The starting design is a 73-residue minibinder modelled against HybE, a [NiFe]-hydrogenase assembly chaperone from Comamonadaceae. It meets the target with its N-terminal loop and its first and third helices. Nothing here is measured in a laboratory: every structure and every outcome is computed.

Target: MRSTDSPVLSLRVKALAALYQHIASTRMQGIPLLNPAVQVEAVGFELVQADASDPEAPASGVGVLITPWFMNLVWLPLRRLDLAKQVGGKVPRYVGRECFEFIAAHEDDFGSYEACSLFSPVFEFENHQAAVATAQAVLDMLRQPASTAAQAALPQAPARRAFLFGRSSNVAAPGRGEAGRG

Starting design: SIRFFYGMFNRKNLKKLIKILESFLKVIPNDEIRELLDELKELQKSDVGEEEFKERFFQIYAQISDVNQEIFQ

In silico complex, binder last:
């Protein structure tokens, strides 16, 4: 799971970053939501371990995509797929020990992928390095072995969602939902 | 059960987010964001304790994030 040396994944990740660099300079140009201190960067993408219970699942990677207007988990098929009819669909995925509700997305000239919001807007980051450090910290925590789960170290309200972004921030498609895990 | 960034949910950041959303709505009108902005403004006026403030801010912010994903998907 932790191998990050796949040339195929690296090429897909570079294409994803290039797609969002293009979006930043076109569709998102001038939008007041943008944090100018933050740039497009893909962080910590790794191959997803093959699921023996679903041998037909497309080989994929998972990591964080940072842009000036969001920070998302991205589930990224290694092959360019055309699943445009599934856009907006909800797909439960495990990233480490946590289950997130991913939302199917598609861009012409890139293909299909899935995303789960972690932060939007990304207004609190004073510089790009802070955003990257945050993305890596989220991935490190999600990828921890079960015996060191963050519940032991982090504030946790019994009646609240257990994860800042997992349970409530990434549930609904279309619209808002209660995707968090408590 | 993870609140890694709970410290970001303070009154300074609430004021900052309100201004960002006000500017955003001038460019892209959206009823869901407007409702969530109103909730932020009500929280801003409140005298609730720090823990309740952070919880409410977190919940509203999480909803904003979901709506933004829908808008910018």
């Amino acid at each position: 799971m932790r191998s990050t040396d796949s040339p195929v994944l690296s090429l897909r990740v570079k294409a994803l970053a290039a797609l969002y660099q293009h979006i930043a300079s076109t569709r998102m140009q001038g939008i007041p939501l943008l944090n100018p201190a933050v740039q497009v960067e893909a962080v910590g993408f790794e191959l997803v371990q093959a699921d023996a219970s679903d041998p037909e699942a497309p080989a994929s990677g998972v990591g964080v995509l940072i842009t000036p207007w969001f920070m998302n988990l991205v589930w990224l098929p290694l092959r360019r797929l055309d699943l445009a009819k599934q856009v907006g669909g909800k797909v439960p995925r495990y990233v480490g020990r946590e289950c997130f509700e991913f939302i199917a997305a598609h861009e012409d000239d890139f293909g299909s992928y899935e995303a789960c919001s972690l932060f939007s807007p990304v207004f609190e980051f004073e510089n790009h390095q802070a955003a990257v450090a945050t993305a890596q910290a989220v991935l490190d925590m999600l990828r921890q072995p079960a015996s060191t789960a963050a519940q032991a170290a982090l504030p946790q309200a019994p009646a609240r969602r257990a994860f800042l972004f997992g349970r409530s921030s990434n549930v609904a498609a279309p619209g808002r939902g209660e995707a968090g895990r408590g | 059960s993870i609140r890694f960034f709970y410290g970001m949910f303070n009154r300074k950041n609430l004021k900052k987010l309100i201004k960002i959303l006000e500017s955003f709505l001038k460019v892209i009108p959206n009823d869901e964001i407007r409702e969530l902005l109103d909730e932020l403004k009500e929280l801003q006026k409140s005298d609730v304790g720090e823990e309740e403030f952070k919880e409410r801010f977190f919940q509203i912010y999480a909803q904003i994030s979901d709506v933004n994903q829908e808008i910018f998907q």

The binder's N-terminal loop lays Ile2 and Phe5 on a hydrophobic patch formed by target Val138, Phe163, Leu164 and Phe165. From helix 1, Asn13, Lys16, Leu17 and Ile20 gather around target Phe123, while Ser23 and Phe24 lie along target Ile31 to Leu33. Helix 3 runs past target Ser120, which forms hydrogen bonds with the binder's Tyr61, Ser65 and Asn68. Each mutant of the binder is compared with the parent sequence, meaning the best design up to that point.

The first mutant combines Phe5→Arg and Phe72→Leu. Phe5 rests on target Val138, Leu164 and Phe165, and Phe72 on target Met28, Leu33 and Trp69. Against the parent sequence, predicted binding is stronger, and both mutations are carried forward. The binder shifts, and Arg5 lies on target Phe119 and Phe125, forming a salt bridge with Glu124. Leu72 keeps target Met28 and Trp69. Meanwhile the binder's Phe4 settles on target Ala137 and Val138 and makes a backbone hydrogen bond with Leu164. The gain may come from this reseating of the loop, but neither mutation can be credited alone.

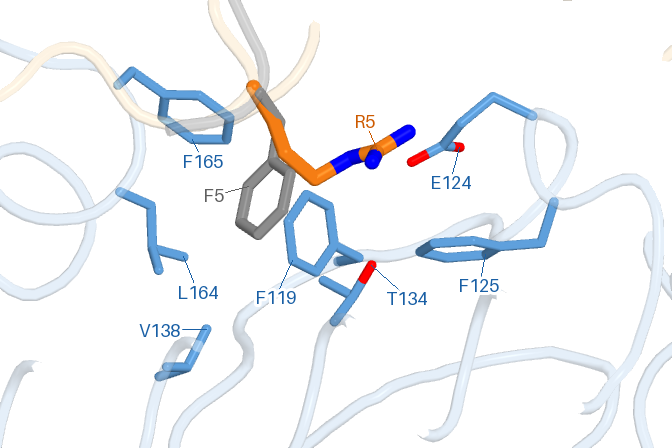
Phe5→Arg near target Phe119, Glu124, Phe125 and Val138, with the old side chain gray, the new one orange and target residues blue. In every panel, a dashed line is a polar contact in that particular model; the description keeps to bonds found in a majority of the models.

Next is Ser65→Thr, in helix 3, where the serine touches target Ser120. The predicted effect is to strengthen binding, and the mutation joins the parent sequence. Thr65 contacts target Ser117, Phe119, Ser120 and Arg161 and hydrogen-bonds to the Ser120 backbone. Nearby, the binder's Asn68 gains a bond to that backbone too, and Gln69 reaches target Cys116. Threonine keeps serine's hydroxyl and adds a methyl group, which probably fills spare room without sacrificing polarity.

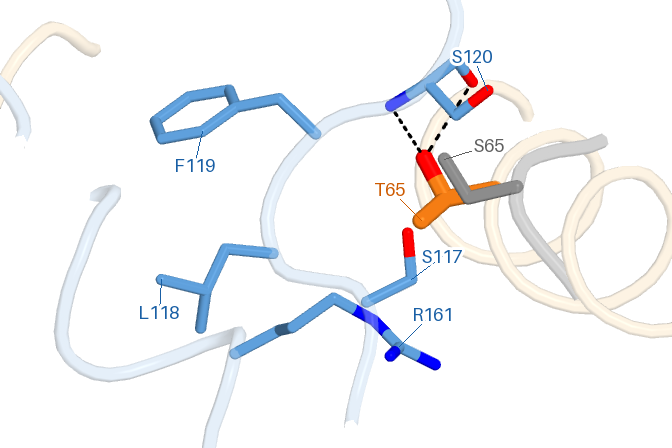
Ser65→Thr with target Ser117, Phe119, Ser120 and Arg161.

Consider Ser1→Gln with Arg5→Ala. Ser1 only grazes target Gly166 to Ser168. Arg5 by now contacts target Phe119, Phe125, Thr134 and Phe165, with a hydrogen bond to Thr134 and its salt bridge to Glu124. Binding is expected to stay about level, and the parent sequence is retained. Gln1 is as peripheral as the serine, and Ala5 keeps only target Phe119. Arginine's many contacts therefore seem dispensable. Perhaps the earlier gain owed more to removing Phe5, or to the change at position 72.

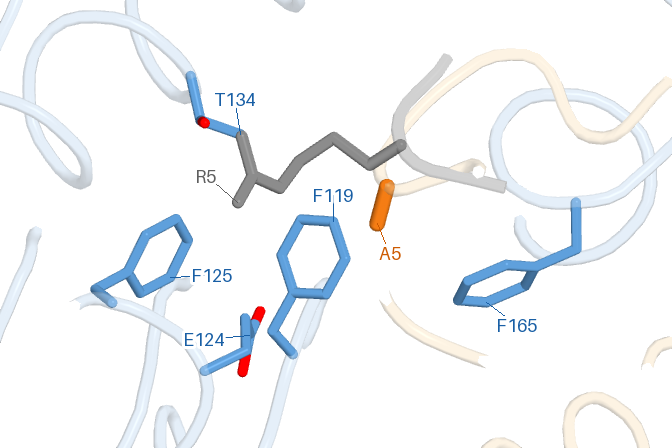
Arg5→Ala with target Phe119, Glu124, Phe125, Thr134 and Phe165.

Another mutant pairs Ile28→Pro with Asp66→Lys. Ile28, in the loop after helix 1, brushes target Ile31, and Asp66 forms a salt bridge from helix 3 to target Arg161. Predicted binding trails that of the parent sequence by a wide margin. No reliable placement on the target emerges, so there are no new contacts to read. Losing the acidic partner of Arg161 is a plausible cause, though proline could also distort the loop.

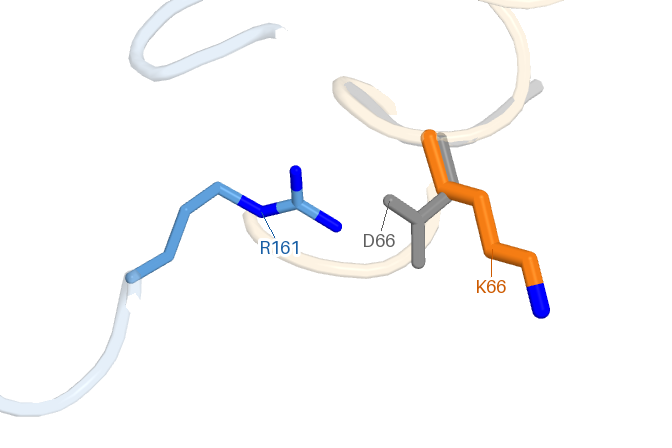
Asp66→Lys beside target Arg161, with the mutant laid onto the earlier design's pose.

Now take Tyr61→His with Asp66→Pro. Tyr61 lies against target Phe119, Ser120 and Phe123 and hydrogen-bonds to the backbone of Ser120 and Pro121, while Asp66 pairs with target Arg161. With these mutations, recognition of the target is predicted to deteriorate sharply. The binder's position becomes uncertain. Histidine is too short to reproduce tyrosine's reach, and proline both removes the charge and tends to break a helix. Either could be responsible.

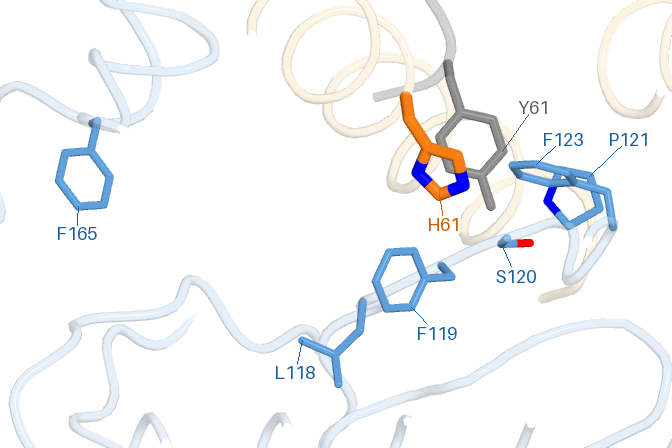
Tyr61→His with target Phe119, Ser120, Pro121 and Phe123.

Gln59→Thr and Ile60→Ser change neighbouring residues of helix 3, neither in steady contact with the target. Relative to the parent sequence, modelled binding is weaker. The new residues make no steady contact either, but the binder moves, and its Arg5 leaves target Phe119, Phe125 and Thr134. Contacts at the mutated sites do not explain this. Threonine and serine are modest helix formers, so the effect may pass through the binder's own fold.

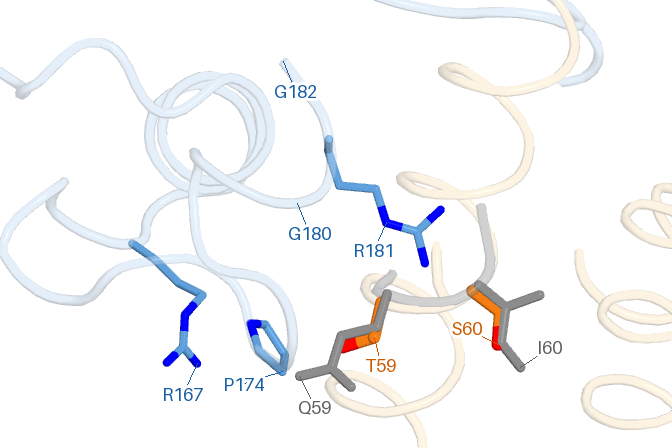
Gln59→Thr and Ile60→Ser, with target Arg167, Pro174 and Arg181.

Phe9→Thr alters an N-terminal loop residue that rests on target Phe165. Its computed effect is to weaken binding greatly. Thr9 has no lasting contact with the target, and the pose changes: the binder's Phe4 trades target Ala137 and Met141 for Phe119, which Arg5 loses. Because this is a single mutation, the cost belongs to position 9. The aromatic ring probably anchors the loop so that its neighbours land in place.

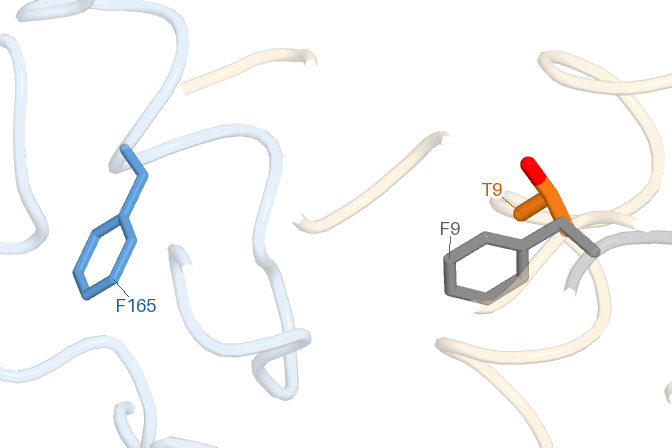
Phe9→Thr beside target Phe165.

Asp66→Leu changes only the salt-bridge partner of target Arg161. Binding is expected to fall far below that of the parent sequence. The complex has no dependable arrangement. Leucine suits a helix and is not much larger than aspartate, so the missing negative charge is the likeliest explanation. That also fits the lysine and proline mutants, in which losing Asp66 may have been enough by itself.

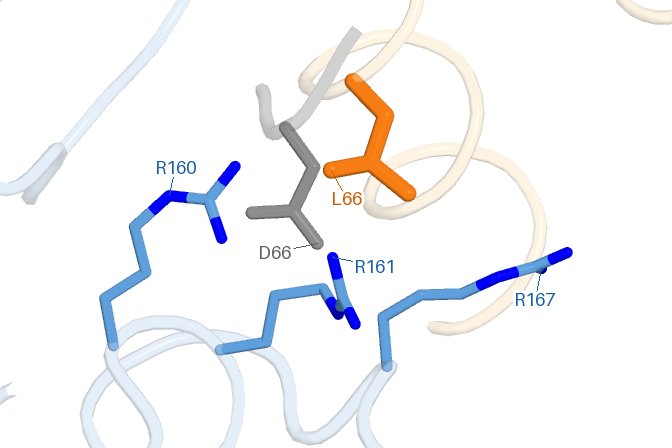
Asp66→Leu with target Arg160, Arg161 and Arg167.

The next pair is Leu17→Phe and Gln69→Glu. Leu17, in helix 1, touches target Pro121 and Phe123. Gln69, in helix 3, contacts target Ile103, Cys116 and Ser117 and hydrogen-bonds to the backbone of Ala115 and Ser117. Predicted binding lags far behind that of the parent sequence, and the binder finds no convincing position. Glutamate cannot donate a hydrogen bond to a backbone carbonyl as glutamine can, and phenylalanine may not fit leucine's space. The two effects cannot be separated.

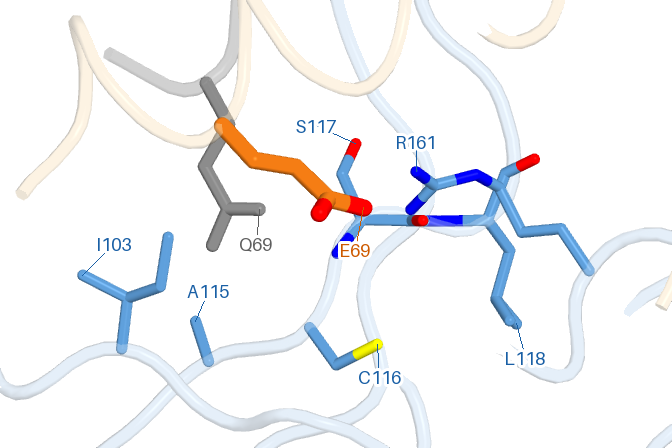
Gln69→Glu with target Ile103, Ala115, Cys116 and Ser117, the mutant laid onto the earlier design's pose.

Leu17→Ile and Ser23→Leu both lie in helix 1, with Leu17 on target Pro121 and Phe123 and Ser23 on target Pro32. Should both be made, recognition is predicted to worsen greatly. Each new residue keeps its predecessor's partners, yet the binder's Tyr61 loses its packing and hydrogen bond with target Ser120, and Arg5 loses target Phe119. A different side-chain shape at either site may disturb the fit farther away.

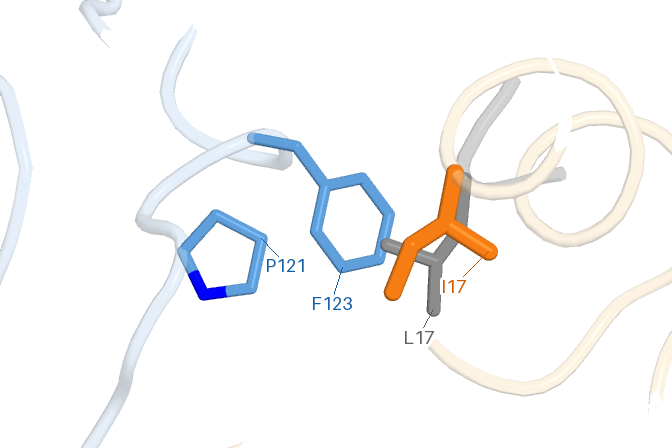
Leu17→Ile with target Pro121 and Phe123.

Leu17→Val comes with Arg56→His. Leu17 again starts on target Pro121 and Phe123, while Arg56, in helix 3, has no consistent target partner. Compared with the parent sequence, predicted binding is much weaker. Val17 reaches only Phe123, and His56 gains no steady contact. The binder shifts, and its Phe4 comes off target Ala137, Met141 and Leu164. The Phe, Ile and Val results together suggest that leucine's particular shape matters, although each came with a second mutation.

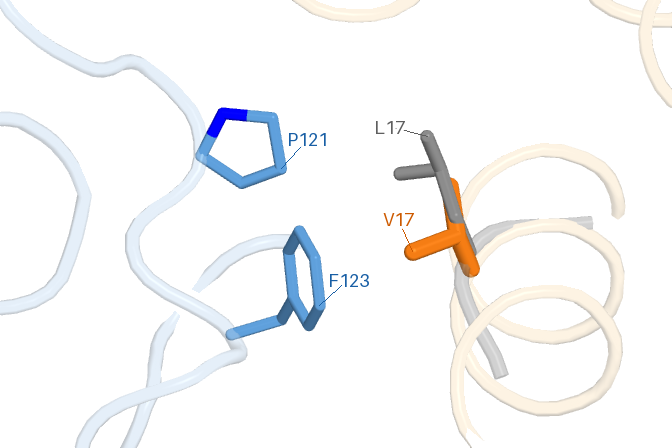
Leu17→Val with target Pro121 and Phe123.

Ser23→Trp changes only the helix 1 residue lying against target Pro32. The modelled effect is to weaken binding severely. Trp23 still touches Pro32, but the pose moves, separating Thr65 from target Arg161 and breaking the backbone hydrogen bond from Gln73 to target Tyr20. Tryptophan often stacks well on proline, but here its bulk seems to push the binder out of position. Crowding could have affected the Leu23 mutant too.

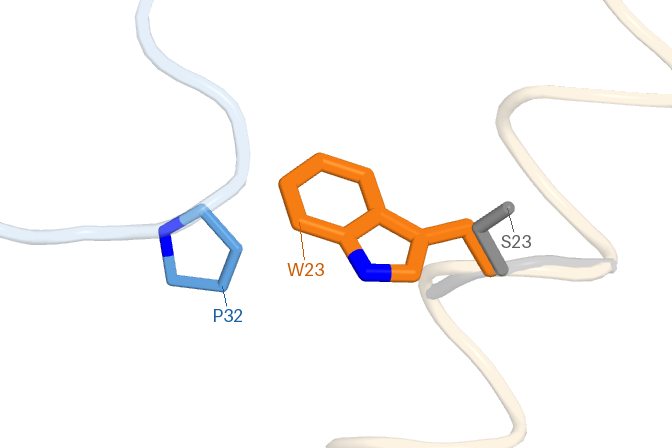
Ser23→Trp beside target Pro32, with the old binder laid onto the new pose.

Now combine Ile2→Tyr with Tyr61→Trp. Ile2 currently rests on target Met141. Tyr61 contacts target Phe119, Ser120 and Phe123 and bonds to the Ser120 and Pro121 backbone. Binding is expected to decrease steeply from that of the parent sequence. No trustworthy complex is obtained. Tryptophan, like histidine, lacks the hydroxyl that tyrosine presents to the target backbone, which may be the shared problem. A contribution from Tyr2 cannot be excluded.

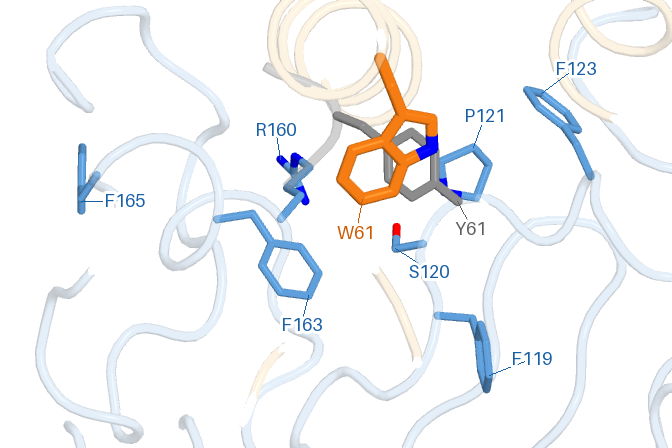
Tyr61→Trp with target Phe119, Ser120, Pro121 and Phe123.

Arg3→Leu is paired with Phe57→Gln. Arg3, in the N-terminal loop, touches target Gly166, and Phe57, in helix 3, makes only glancing contact with target Phe123. Computed binding falls well short of the parent sequence's. In a shifted pose, Leu3 meets target Ala137, and Gln57 has no steady partner. The binder's Met8 picks up target Phe119, but Arg5 loses it, and Phe4 leaves target Ala137 and Met141. Leucine may compete for Phe4's patch, or losing Phe57 may loosen the binder's core.

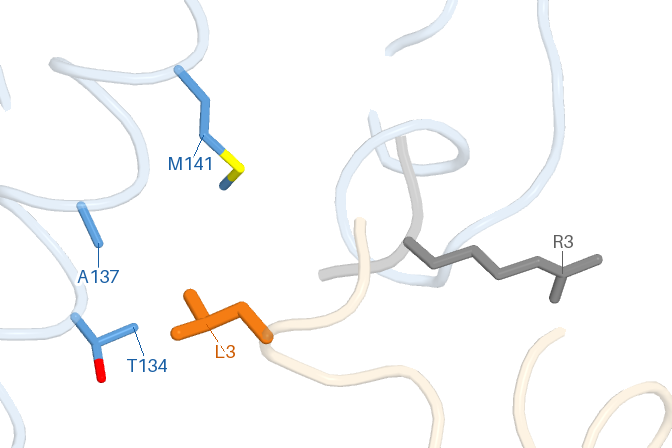
Arg3→Leu with target Thr134, Ala137 and Met141, the old binder laid onto the new pose.

Ile2→Leu changes the loop residue resting on target Met141. With this mutation, recognition is predicted to continue essentially unaltered, so the parent sequence stands. Leu2 keeps Met141 and adds target Phe163 and a backbone hydrogen bond with Gly166, while the binder's Gln73 loses its bond to target Tyr20. The position appears to accept either aliphatic shape, and its extra contacts bring no clear advantage.

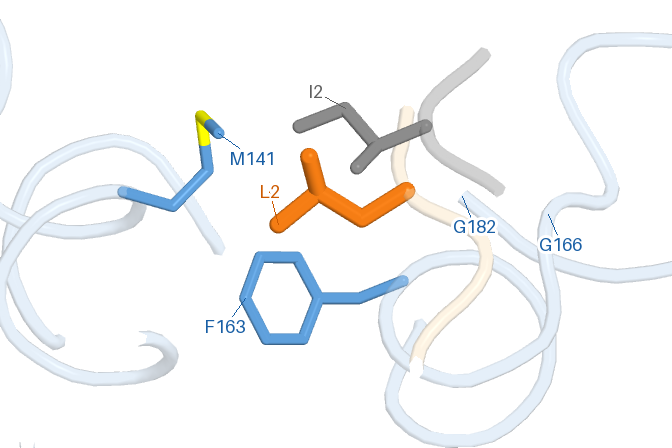
Ile2→Leu with target Met141, Phe163 and Gly166.

Consider Glu55→Tyr with Leu72→Glu, both in helix 3. Glu55 is only in fleeting contact with target Arg167, while Leu72 sits on target Met28 and Trp69. Against the parent sequence, predicted binding is far weaker. The binder cannot be placed with confidence. Pressing a carboxylate against a nonpolar patch that accommodates phenylalanine or leucine is the more obvious suspect, though Tyr55 may share the blame.

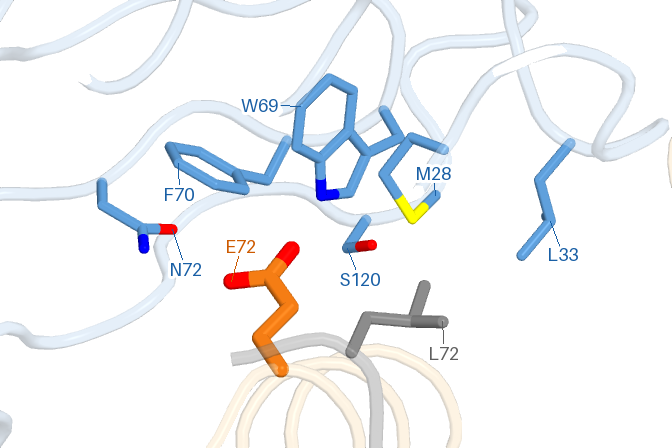
Leu72→Glu with target Met28, Leu33 and Trp69, the mutant laid onto the earlier design's pose.

The best design overall carries Phe5→Arg, Ser65→Thr and Phe72→Leu. It is predicted to bind better than the starting design, and its interface is modelled with confidence.

Final design: SIRFRYGMFNRKNLKKLIKILESFLKVIPNDEIRELLDELKELQKSDVGEEEFKERFFQIYAQITDVNQEILQ

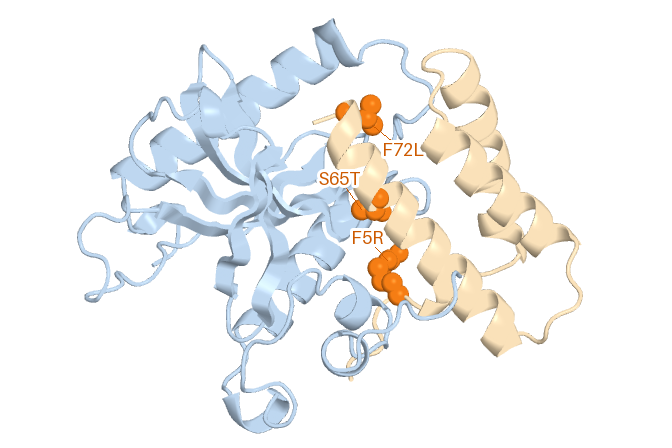
The whole final complex, with the target pale blue, the binder pale orange and the side chains that differ from the start as orange spheres.

Against this target, the predictions favor three features most clearly, each supported by a single mutation: aspartate at binder position 66 facing target Arg161, threonine at 65 beside target Ser120, and phenylalanine at 9 on target Phe165. With less certainty, they favor Tyr61 and Gln69 for bonding to the target backbone, Leu17 against target Pro121 and Phe123, and a hydrophobic residue at 72 on target Met28 and Trp69. Binder Phe4 is never mutated, but it leaves target Ala137 and Met141 in several mutants predicted to bind poorly, so its seat looks worth preserving.

Positions 1 and 5 appear tolerant, and position 2 accepts isoleucine or leucine. The predictions argue against bulk at position 23, removing the charge at 66, and probably adding a negative charge at 69 or 72. They also advise care with helix 3 residues such as Gln59 and Ile60, which may hold the binder in position without steadily touching the target.